Designing an antibody Fv against a Bacillota cupin type-2 domain-containing protein

The site on this cupin type-2 domain-containing protein from Bacillota mixes greasy side chains and prolines with histidines, charged groups and exposed backbone. A binder has to cover the nonpolar parts without stripping water from polar groups and leaving them unpaired. Every structure and binding outcome below comes from computation, and nothing has been measured.

Target sequence: METFQLADKMVFSDKSLTKKIIYSDNSILVFVLNFKPGQVLPPHTHPGMVTIVQILQGTAIFTVDGKDTQLTSGQGLICQEKEMLSLQNSGDEDLSLYVTLSPGPENKIFAEEI

Starting Fv: VH: QVQLQQSGAELVRPGTSVKISCKASGYKFTGFAMGWVKQRPGHGLEWIGDILIMFNQANYNEKFKGKATLTADTSSSTAYMQLSSLTSEDSAVYFCATSDGTLRYWGQGTTLTVSS VL: DIQMTQSSSSFSVSLGDRTTITCKASEDISNFLAWFQQKPGNAPRLLISGGTTLQTGVPSRFSGSGSGKDYTLSITSLQTEDVATYYCQQSRKLPYTFGGGTKLEIK

Predicted complex (target, then binder):
């Protein structure tokens, strides 16, 4: 059994978004993404994986296949492997996301902290 | 101190290809996209595209699809832009820059001259 | 594509004066706006991100303001080293786009 504290994973940088790993194996990857106001993750896909995102704090604009959706704390979304996903911290507050990908990525770069 | 070191100036003939490198240091290479920008003398700045390093996926300005190919090598912390089928219109200074949407830290630029 | 318009291609201003440079987007960009300074022979330098956020190492005489489609870079107490071309960039939608630039000169 392993335990974790979300507060330890909510680390922010002026240089870039951050990614703090909670758990990683072949079946699943779980991490926290952190964005200061105005930081962006540009459009991309997660081939072979389903992505589940929950907002822990703040407000985000998610764009999935060109369609914008604004979400805030307590809300989430599910993104299929071929859907083009981007997100932006559109608010004045820090944004933290709880992210789960399954299965775990073949590319081990995804499992590295940022 | 974030640093981006680009490869040197290139003088090439029309119809050929060139590959410009951008070596990164001073930050986690996978923490940014790498953007590429074209600037011709007397012209403004044009966004060519970016490569999201941690996803190995590129986005292109439609104007540069088929012209530019963006890749990255995480083991050497180096991003690359290949320009193909070169013409005189491709003569410009090309910059790499770290990107989280905002182009934050810039390389020194690589001058490309395409001459018949 | 989102068009970014900088209405003035050049300004002449006196040392010590306050000046402003404007940038207009063709649609709402929700403060996904950056300002750059570029001197001849150099790469652009980021001054302001997110419409208003001053970057580390940039003098406090620079500031950004605006919202929606309309954004402004202000320089108070103009110095000789501020002679440069200034660009805005939107990061709201791909492709990212730049304004045409505004050249600032001392007069």
């Amino acid at each position: 059994m392993e335990t974790f504290q979300l507060a330890d994973k909510m680390v922010f940088s002026d240089k870039s978004l951050t990614k703090k790993i909670i758990y990683s194996d072949n079946s699943i990857l779980v991490f926290v993404l952190n964005f200061k106001p105005g930081q962006v993750l540009p459009p991309h896909t997660h081939p072979g994986m389903v992505t589940i995102v929950q907002i822990l704090q703040g407000t985000a604009i998610f764009t999935v296949d060109g369609k914008d959706t604004q979400l805030t704390s307590g809300q989430g979304l599910i993104c299929q492997e071929k859907e083009m996903l981007s997100l932006q911290n559109s608010g004045d507050e820090d944004l933290s996301l709880y992210v789960t990908l399954s299965p775990g990525p073949e590319n081990k770069i995804f499992a590295e902290e940022i | 101190q974030v640093q981006l070191q680009q490869s040197g100036a290139e003088l090439v003939r029309p119809g050929t290809s060139v590959k410009i490198s951008c070596k990164a240091s001073g930050y986690k290479f996978t923490g940014f996209a790498m953007g590429w920008v074209k600037q011709r003398p007397g012209h403004g700045l044009e966004w060519i595209g970016d490569i999201l390093i941690m996803f190995n996926q590129a986005n292109y300005n439609e104007k540069f699809k088929g012209k530019a190919t963006l890749t990255a090598d995480t083991s050497s912390s180096t991003a690359y832009m290949q320009l193909s089928s070169l013409t005189s219109e491709d003569s410009a200074v090309y910059f790499c820059a770290t990107s989280d949407g905002t182009l934050r830290y810039w390389g020194q630029g690589t001058t490309l001259t395409v001459s018949s | 594509d989102i068009q970014m318009t900088q209405s003035s291609s050049s300004f002449s201003v006196s040392l010590g004066d306050r000046t402003t440079i404007t940038c207009k987007a063709s649609e709402d960009i929700s403060n996904f706006l950056a300002w750059f300074q570029q001197k001849p022979g150099n790469a652009p330098r980021l001054l302001i991100s997110g419409g208003t956020t001053l970057q580390t190492g940039v003098p406090s005489r620079f500031s950004g303001s605006g919202s929606g489609k309309d954004y402004t870079l202000s320089i108070t107490s103009l110095q000789t080293e501020d002679v440069a071309t200034y660009y805005c960039q939107q990061s709201r939608k791909l492709p990212y786009t730049f304004g045409g630039g505004t050249k600032l000169e001392i007069k």

Residues are numbered sequentially along each chain, without an antibody numbering scheme. Each round mutates the current lead and is compared with it, and mutations carry forward only where I say so.

Round 1, heavy Thr30Glu, is predicted to leave binding about the same. Both side chains at this CDR-H1 position lie against target Ile109. The glutamate also brings its negative charge near target Glu112, with no evident net cost.

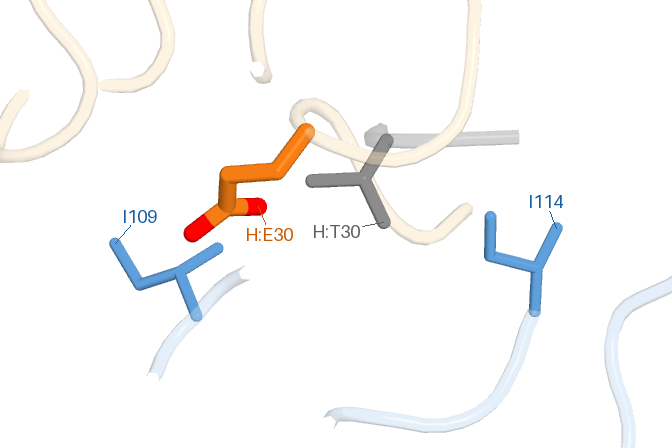
Heavy Thr30Glu is shown with the old side chain in gray, the new one in orange, and target Ile109 and Ile114 in blue. Dashes in these pictures mark polar contacts in a single prediction; the text follows the consensus of the predictions, so the two can differ.

In round 2, heavy Asn59Lys/Asp100Thr is predicted to diminish binding sharply. In the current lead, heavy Asn59 in CDR-H2 hydrogen-bonds to the backbone of target Pro43, and heavy Asp100 in CDR-H3 pairs backbone to backbone with target Val40. The mutant cannot be placed reliably on the target, so its contacts are unknown, and either mutation could be responsible.

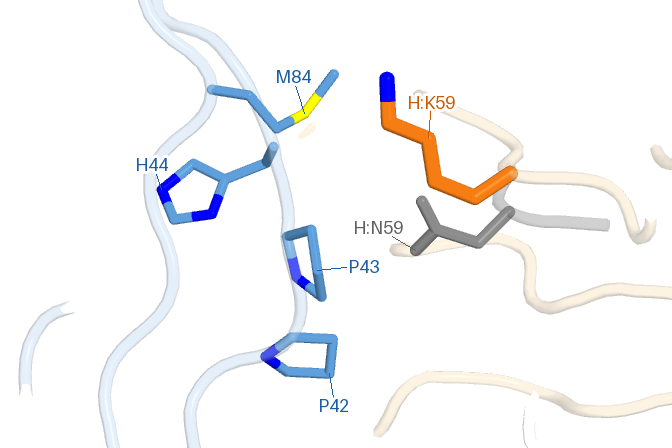
Heavy Asn59Lys is shown with target Pro42, Pro43, His44 and Met84.

Heavy Leu52Asp, in round 3, greatly diminishes predicted binding. This CDR-H2 leucine rests on target Pro42 and His44. The aspartate variant yields no trustworthy complex, but burying a carboxylate where a hydrocarbon sat is a likely penalty.

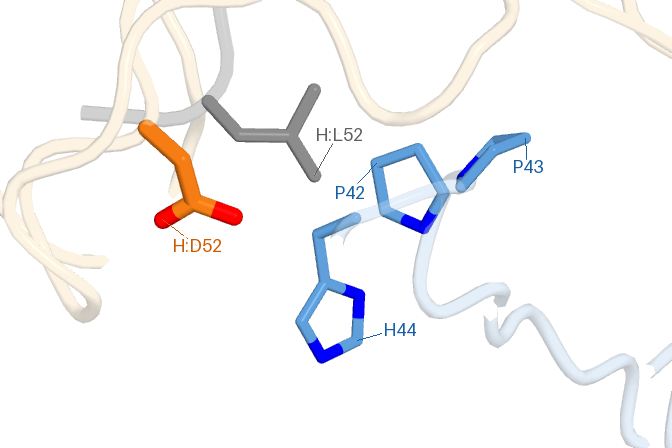
Heavy Leu52Asp appears beside target Pro42, Pro43 and His44.

Round 4 brings heavy Leu52Val/Asp100Gln, and predicted binding holds roughly level. The shorter valine keeps target Pro42 but gives up His44. The glutamine retains the backbone pairing with target Val40, lies against target Ser16 and Leu17, and hydrogen-bonds to the latter's backbone. Other contacts shift too, so gains and losses may be cancelling.

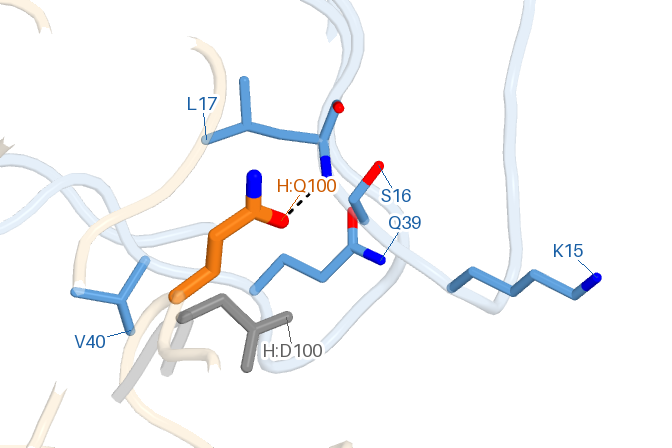
Heavy Asp100Gln is drawn with target Ser16, Leu17 and Val40.

Round 5, heavy Gly31Ile, is predicted to diminish binding severely. The CDR-H1 glycine only grazes target Ser16 and Ile114, and the mutant has no dependable docked structure. A bulky, beta-branched side chain may not fit the available space or the loop's shape.

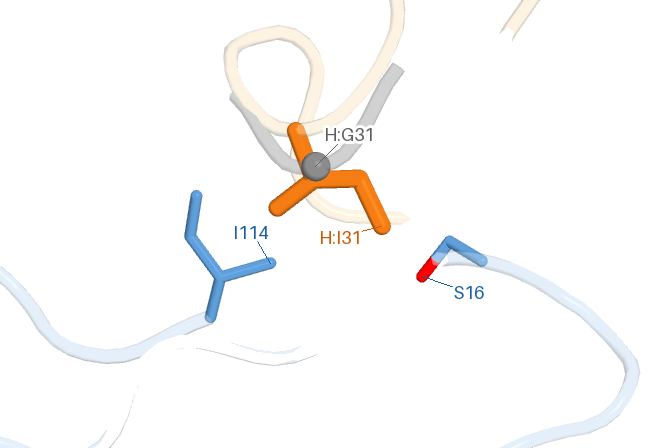
Heavy Gly31Ile is shown with target Ser16 and Ile114.

In round 6, heavy Thr30Leu/Gly31Ala is predicted to boost binding strongly, and the pair enters the current lead. Where threonine meets only target Ile109, leucine also reaches target Glu112 and Ile114. The alanine, like the glycine, just brushes target Ser16 and Ile114. Heavy Met54 picks up target Leu17, while some contacts made by the Fv's phenylalanines lapse. Broader nonpolar coverage of the target's C-terminal stretch is a plausible cause, though neither mutation is tested alone.

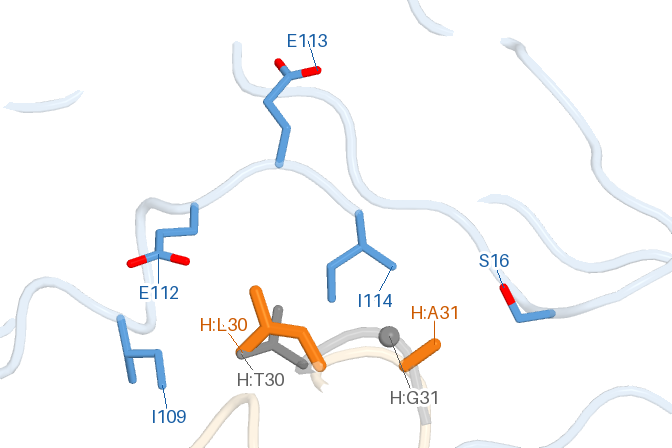
Heavy Thr30Leu/Gly31Ala appears with target Ser16, Ile109, Glu112 and Ile114.

Heavy Leu30Phe/Leu52Ser, in round 7, diminishes predicted binding by a wide margin. It replaces both the leucine spanning target Ile109, Glu112 and Ile114 and the one covering target Pro42 and His44. With no reliable model of the complex, I cannot tell whether the larger ring, the small polar serine or both are at fault.

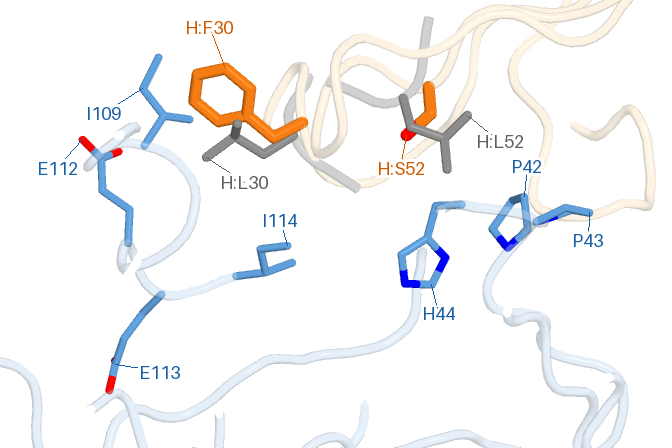
Heavy Leu30Phe/Leu52Ser is drawn with target Pro42, His44, Ile109, Glu112 and Ile114.

Round 8 makes heavy Ile53Pro, which is predicted to diminish binding. Either residue at this CDR-H2 position only skims target Ile109, so the contacts do not explain the loss.

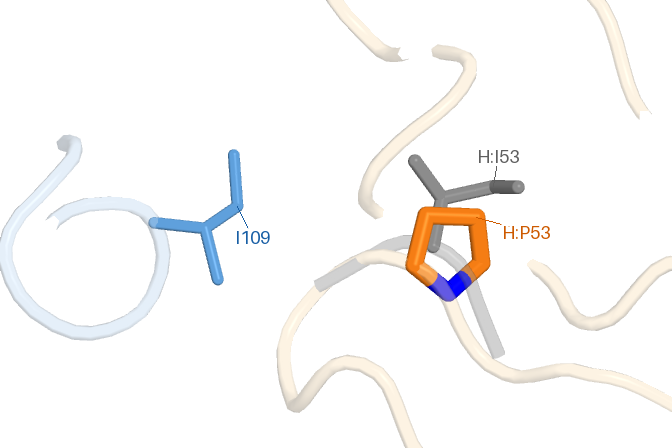
Heavy Ile53Pro is shown next to target Ile109.

With heavy Met54Ile/light Phe32His in round 9, predicted binding is greatly diminished. The CDR-H2 methionine touches target Leu17, Leu41 and Ile114, whereas isoleucine keeps Ile114 and trades the leucines for target Lys19. In CDR-L1, phenylalanine rests on target Gln88, which the histidine hardly reaches. A flexible, unbranched chain may suit those leucines better, but this round cannot separate the two mutations.

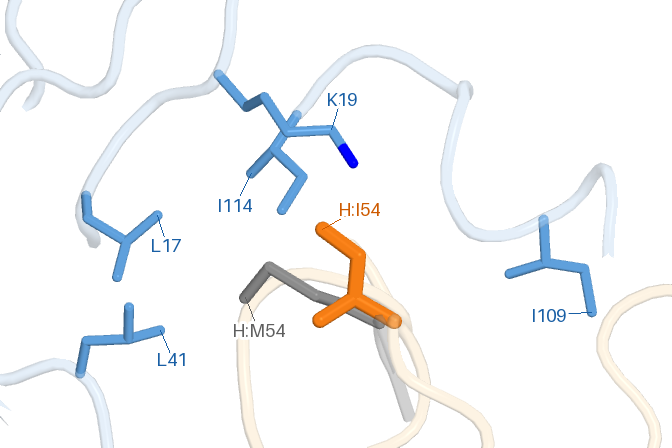
Heavy Met54Ile appears among target Leu17, Lys19, Leu41 and Ile114.

Round 10, heavy Phe32Val/Asn59Thr, is predicted to diminish binding steeply. Valine in CDR-H1 loses most of the ring's contact with target Ser16, while threonine preserves the hydrogen bond to the backbone of target Pro43. That casts suspicion on the missing ring without proving it responsible.

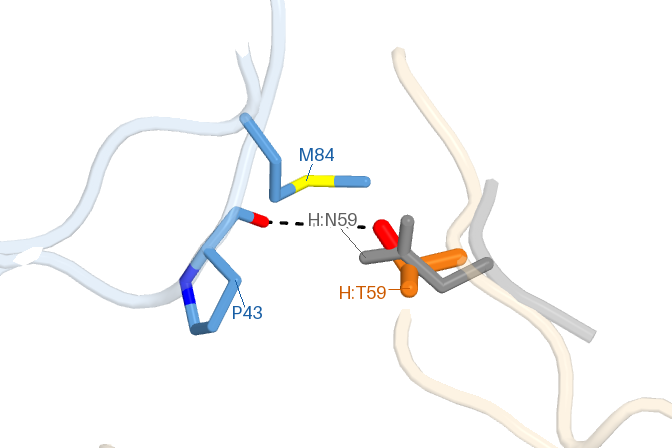
Heavy Asn59Thr is drawn with target Pro43 and Met84.

In round 11, heavy Ile53Tyr diminishes predicted binding. Tyrosine makes the same marginal contact with target Ile109 as isoleucine, but neighboring heavy Met54 loses target Leu17. Since proline also fares worse here, the isoleucine may matter mainly for shaping CDR-H2.

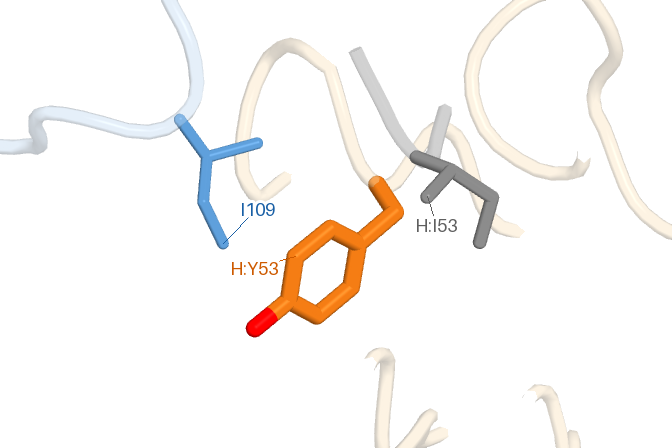
Heavy Ile53Tyr is shown beside target Ile109.

Heavy Phe55Tyr/Gln57Tyr, in round 12, makes little difference to predicted binding. In CDR-H2, heavy Tyr55 keeps target His44 and Phe110 while exchanging target Leu41 for His46. Heavy Tyr57 still lies on target His44 and Thr45 and hydrogen-bonds to that threonine's side chain, though no longer to its backbone. Enough of the original arrangement apparently survives.

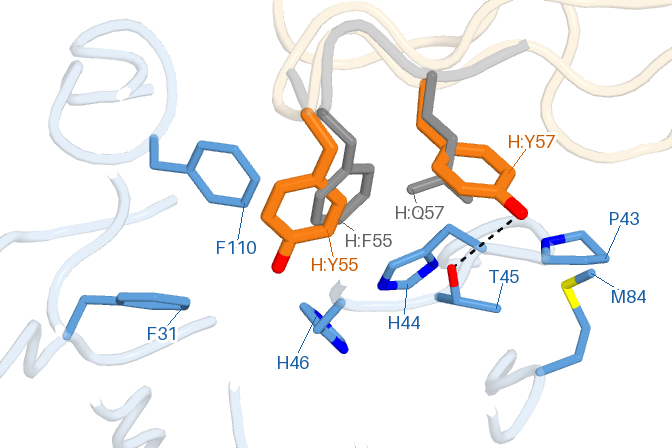
Heavy Phe55Tyr/Gln57Tyr appears with target His44, Thr45, His46 and Phe110.

Round 13, light Phe32Ser/Leu94Asp, is predicted to diminish binding. Serine loses the ring's contact with target Gln88, and the CDR-L3 aspartate gives up the leucine's hold on target Pro43, merely grazing target Met84. Heavy Gln57 and Asn59 also lose their hydrogen bonds to target Thr45 and Pro43, suggesting that light-chain packing helps seat the heavy chain.

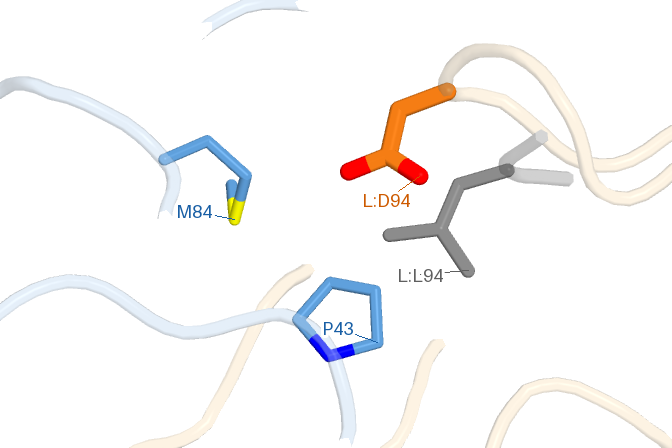
Light Leu94Asp is drawn with target Pro43 and Met84.

In round 14, heavy Asn56Asp/light Lys93Arg is predicted to boost binding, and both mutations join the current lead. The CDR-H2 asparagine only brushes target Asn107 and Ile109, whereas aspartate hydrogen-bonds to the former and rests on the latter. In CDR-L3, lysine has no consistent partner, but arginine lies against target Gly66 and hydrogen-bonds to its backbone. Either new bond could contribute, and the gain comes despite heavy framework Thr74 losing target Ile109.

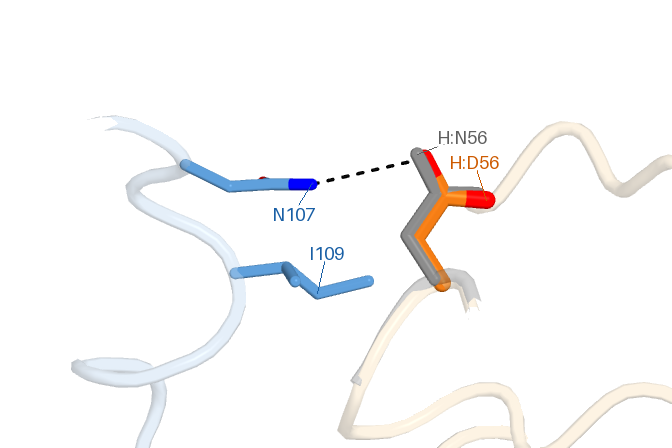
Heavy Asn56Asp is shown with target Asn107 and Ile109.

Round 15 introduces heavy Leu30Phe/Phe32Leu, which sharply diminishes predicted binding. Heavy Phe30 keeps target Glu112 and Ile114 and adds Ile109, which the leucine no longer covers in the current lead. Heavy Leu32 still meets target Ser16, so local contacts explain little. Farther away, heavy Asp56 and light Arg93 lose their hydrogen bonds, perhaps because the Fv sits differently.

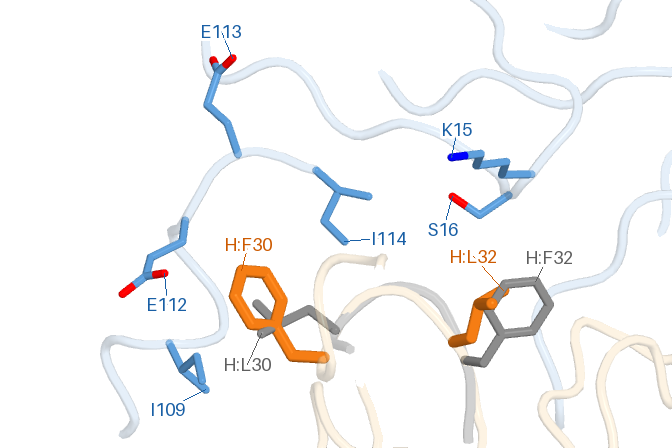
Heavy Leu30Phe/Phe32Leu appears with target Ser16, Ile109, Glu112 and Ile114.

Heavy Lys28Tyr/Phe55Arg, in round 16, is predicted to diminish binding greatly. The CDR-H1 tyrosine looks harmless: it stays on target Ile114, removes a positive charge near target Lys20 and hydrogen-bonds to the backbone of target Glu113. The arginine trades target Leu41 for His46 and puts a charge against target His44 and Phe110. Heavy Met54 also loses target Leu17, and heavy Asp56 its bond to target Asn107. Burying that charge is the likelier cause, though it is not isolated.

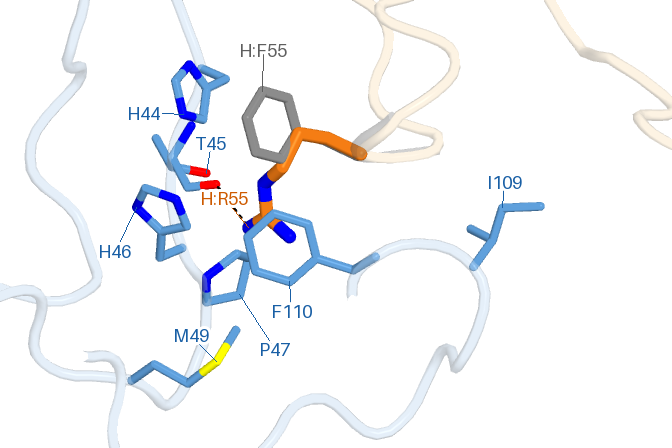
Heavy Phe55Arg is drawn among target His44, His46 and Phe110.

Round 17 tests light Phe32His alone, and predicted binding is essentially unchanged. A hydrogen bond to target Gln88 replaces the phenylalanine's packing there. This points toward heavy Met54Ile as the trouble in round 9, although the current lead has changed since then.

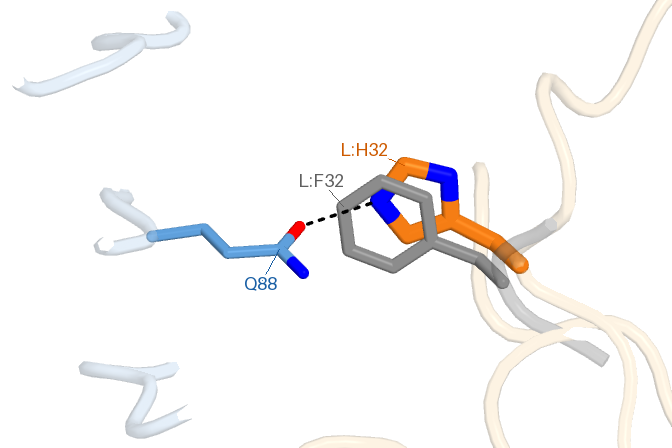
Light Phe32His is shown beside target Gln88.

In round 18, heavy Gln57Asn is predicted to boost binding and is kept. Asparagine is one methylene shorter, yet it preserves the packing on target His44 and Thr45 and the hydrogen bonds to that threonine's backbone and side chain. Meanwhile heavy Leu52 gains target Leu41, and heavy Phe55 gains target Phe31 and His46. The shorter link may let CDR-H2 settle closer.

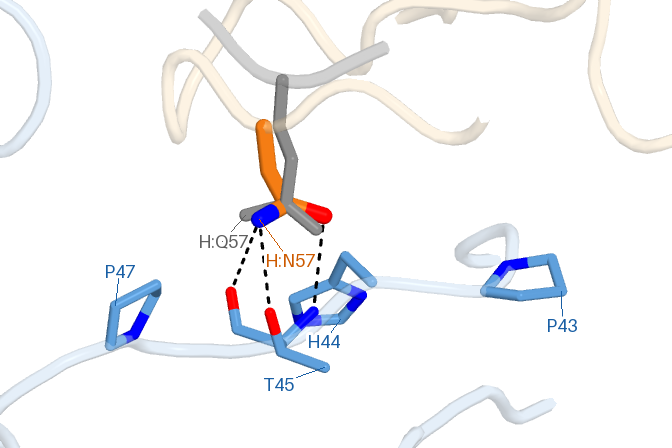
Heavy Gln57Asn appears with target Pro43, His44, Thr45 and Pro47.

The best design overall carries heavy Thr30Leu/Gly31Ala/Asn56Asp/Gln57Asn and light Lys93Arg. Together these are predicted to boost binding greatly over the start, and the interface is modelled with confidence.

Final Fv: VH: QVQLQQSGAELVRPGTSVKISCKASGYKFLAFAMGWVKQRPGHGLEWIGDILIMFDNANYNEKFKGKATLTADTSSSTAYMQLSSLTSEDSAVYFCATSDGTLRYWGQGTTLTVSS VL: DIQMTQSSSSFSVSLGDRTTITCKASEDISNFLAWFQQKPGNAPRLLISGGTTLQTGVPSRFSGSGSGKDYTLSITSLQTEDVATYYCQQSRRLPYTFGGGTKLEIK

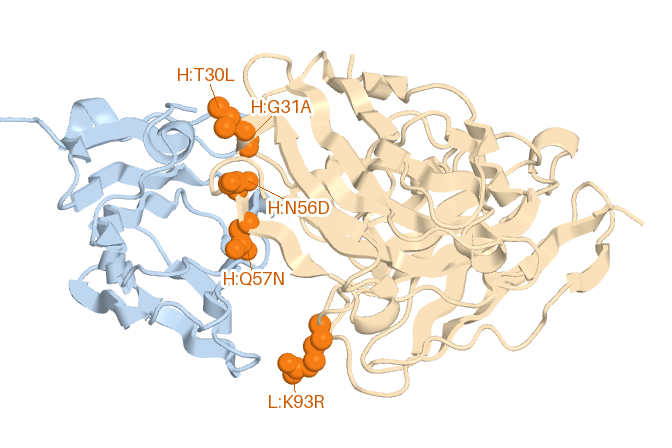
The whole final complex has the target in pale blue, the Fv in pale orange, and the side chains that differ from the start as orange spheres.

The predictions favor an interface centered on CDR-H2. Heavy 52 needs an aliphatic side chain over target Leu41, Pro42 and His44. Heavy 54 appears to suit a flexible methionine reaching target Leu17, Leu41 and Ile114, and heavy 55 an uncharged aromatic ring among target Phe31, His44, His46 and Phe110. Around that core they favor short polar residues, with heavy Asp56, Asn57 and Asn59 bonding to target Asn107, Thr45 and the Pro43 backbone, respectively.

On the flanks, the favored combination is heavy Leu30 against target Glu112 and Ile114, a small residue at heavy 31, and heavy Phe32 over target Ser16. Heavy Asp100 meets target Val40. Light Leu94 covers target Pro43 and Met84, light Arg92 forms a salt bridge with target Asp68, and light 32 accepts phenylalanine or histidine. Light Arg93 is retained, though its bond to target Gly66 is not among the final contacts.

The predictions argue against aspartate at heavy 52, bulk at heavy 31, and proline or tyrosine in place of heavy Ile53. On weaker evidence from paired mutations, they also discourage phenylalanine at heavy 30, aliphatic residues at heavy 32, isoleucine at heavy 54, arginine at heavy 55, and small polar replacements at light 32 and 94.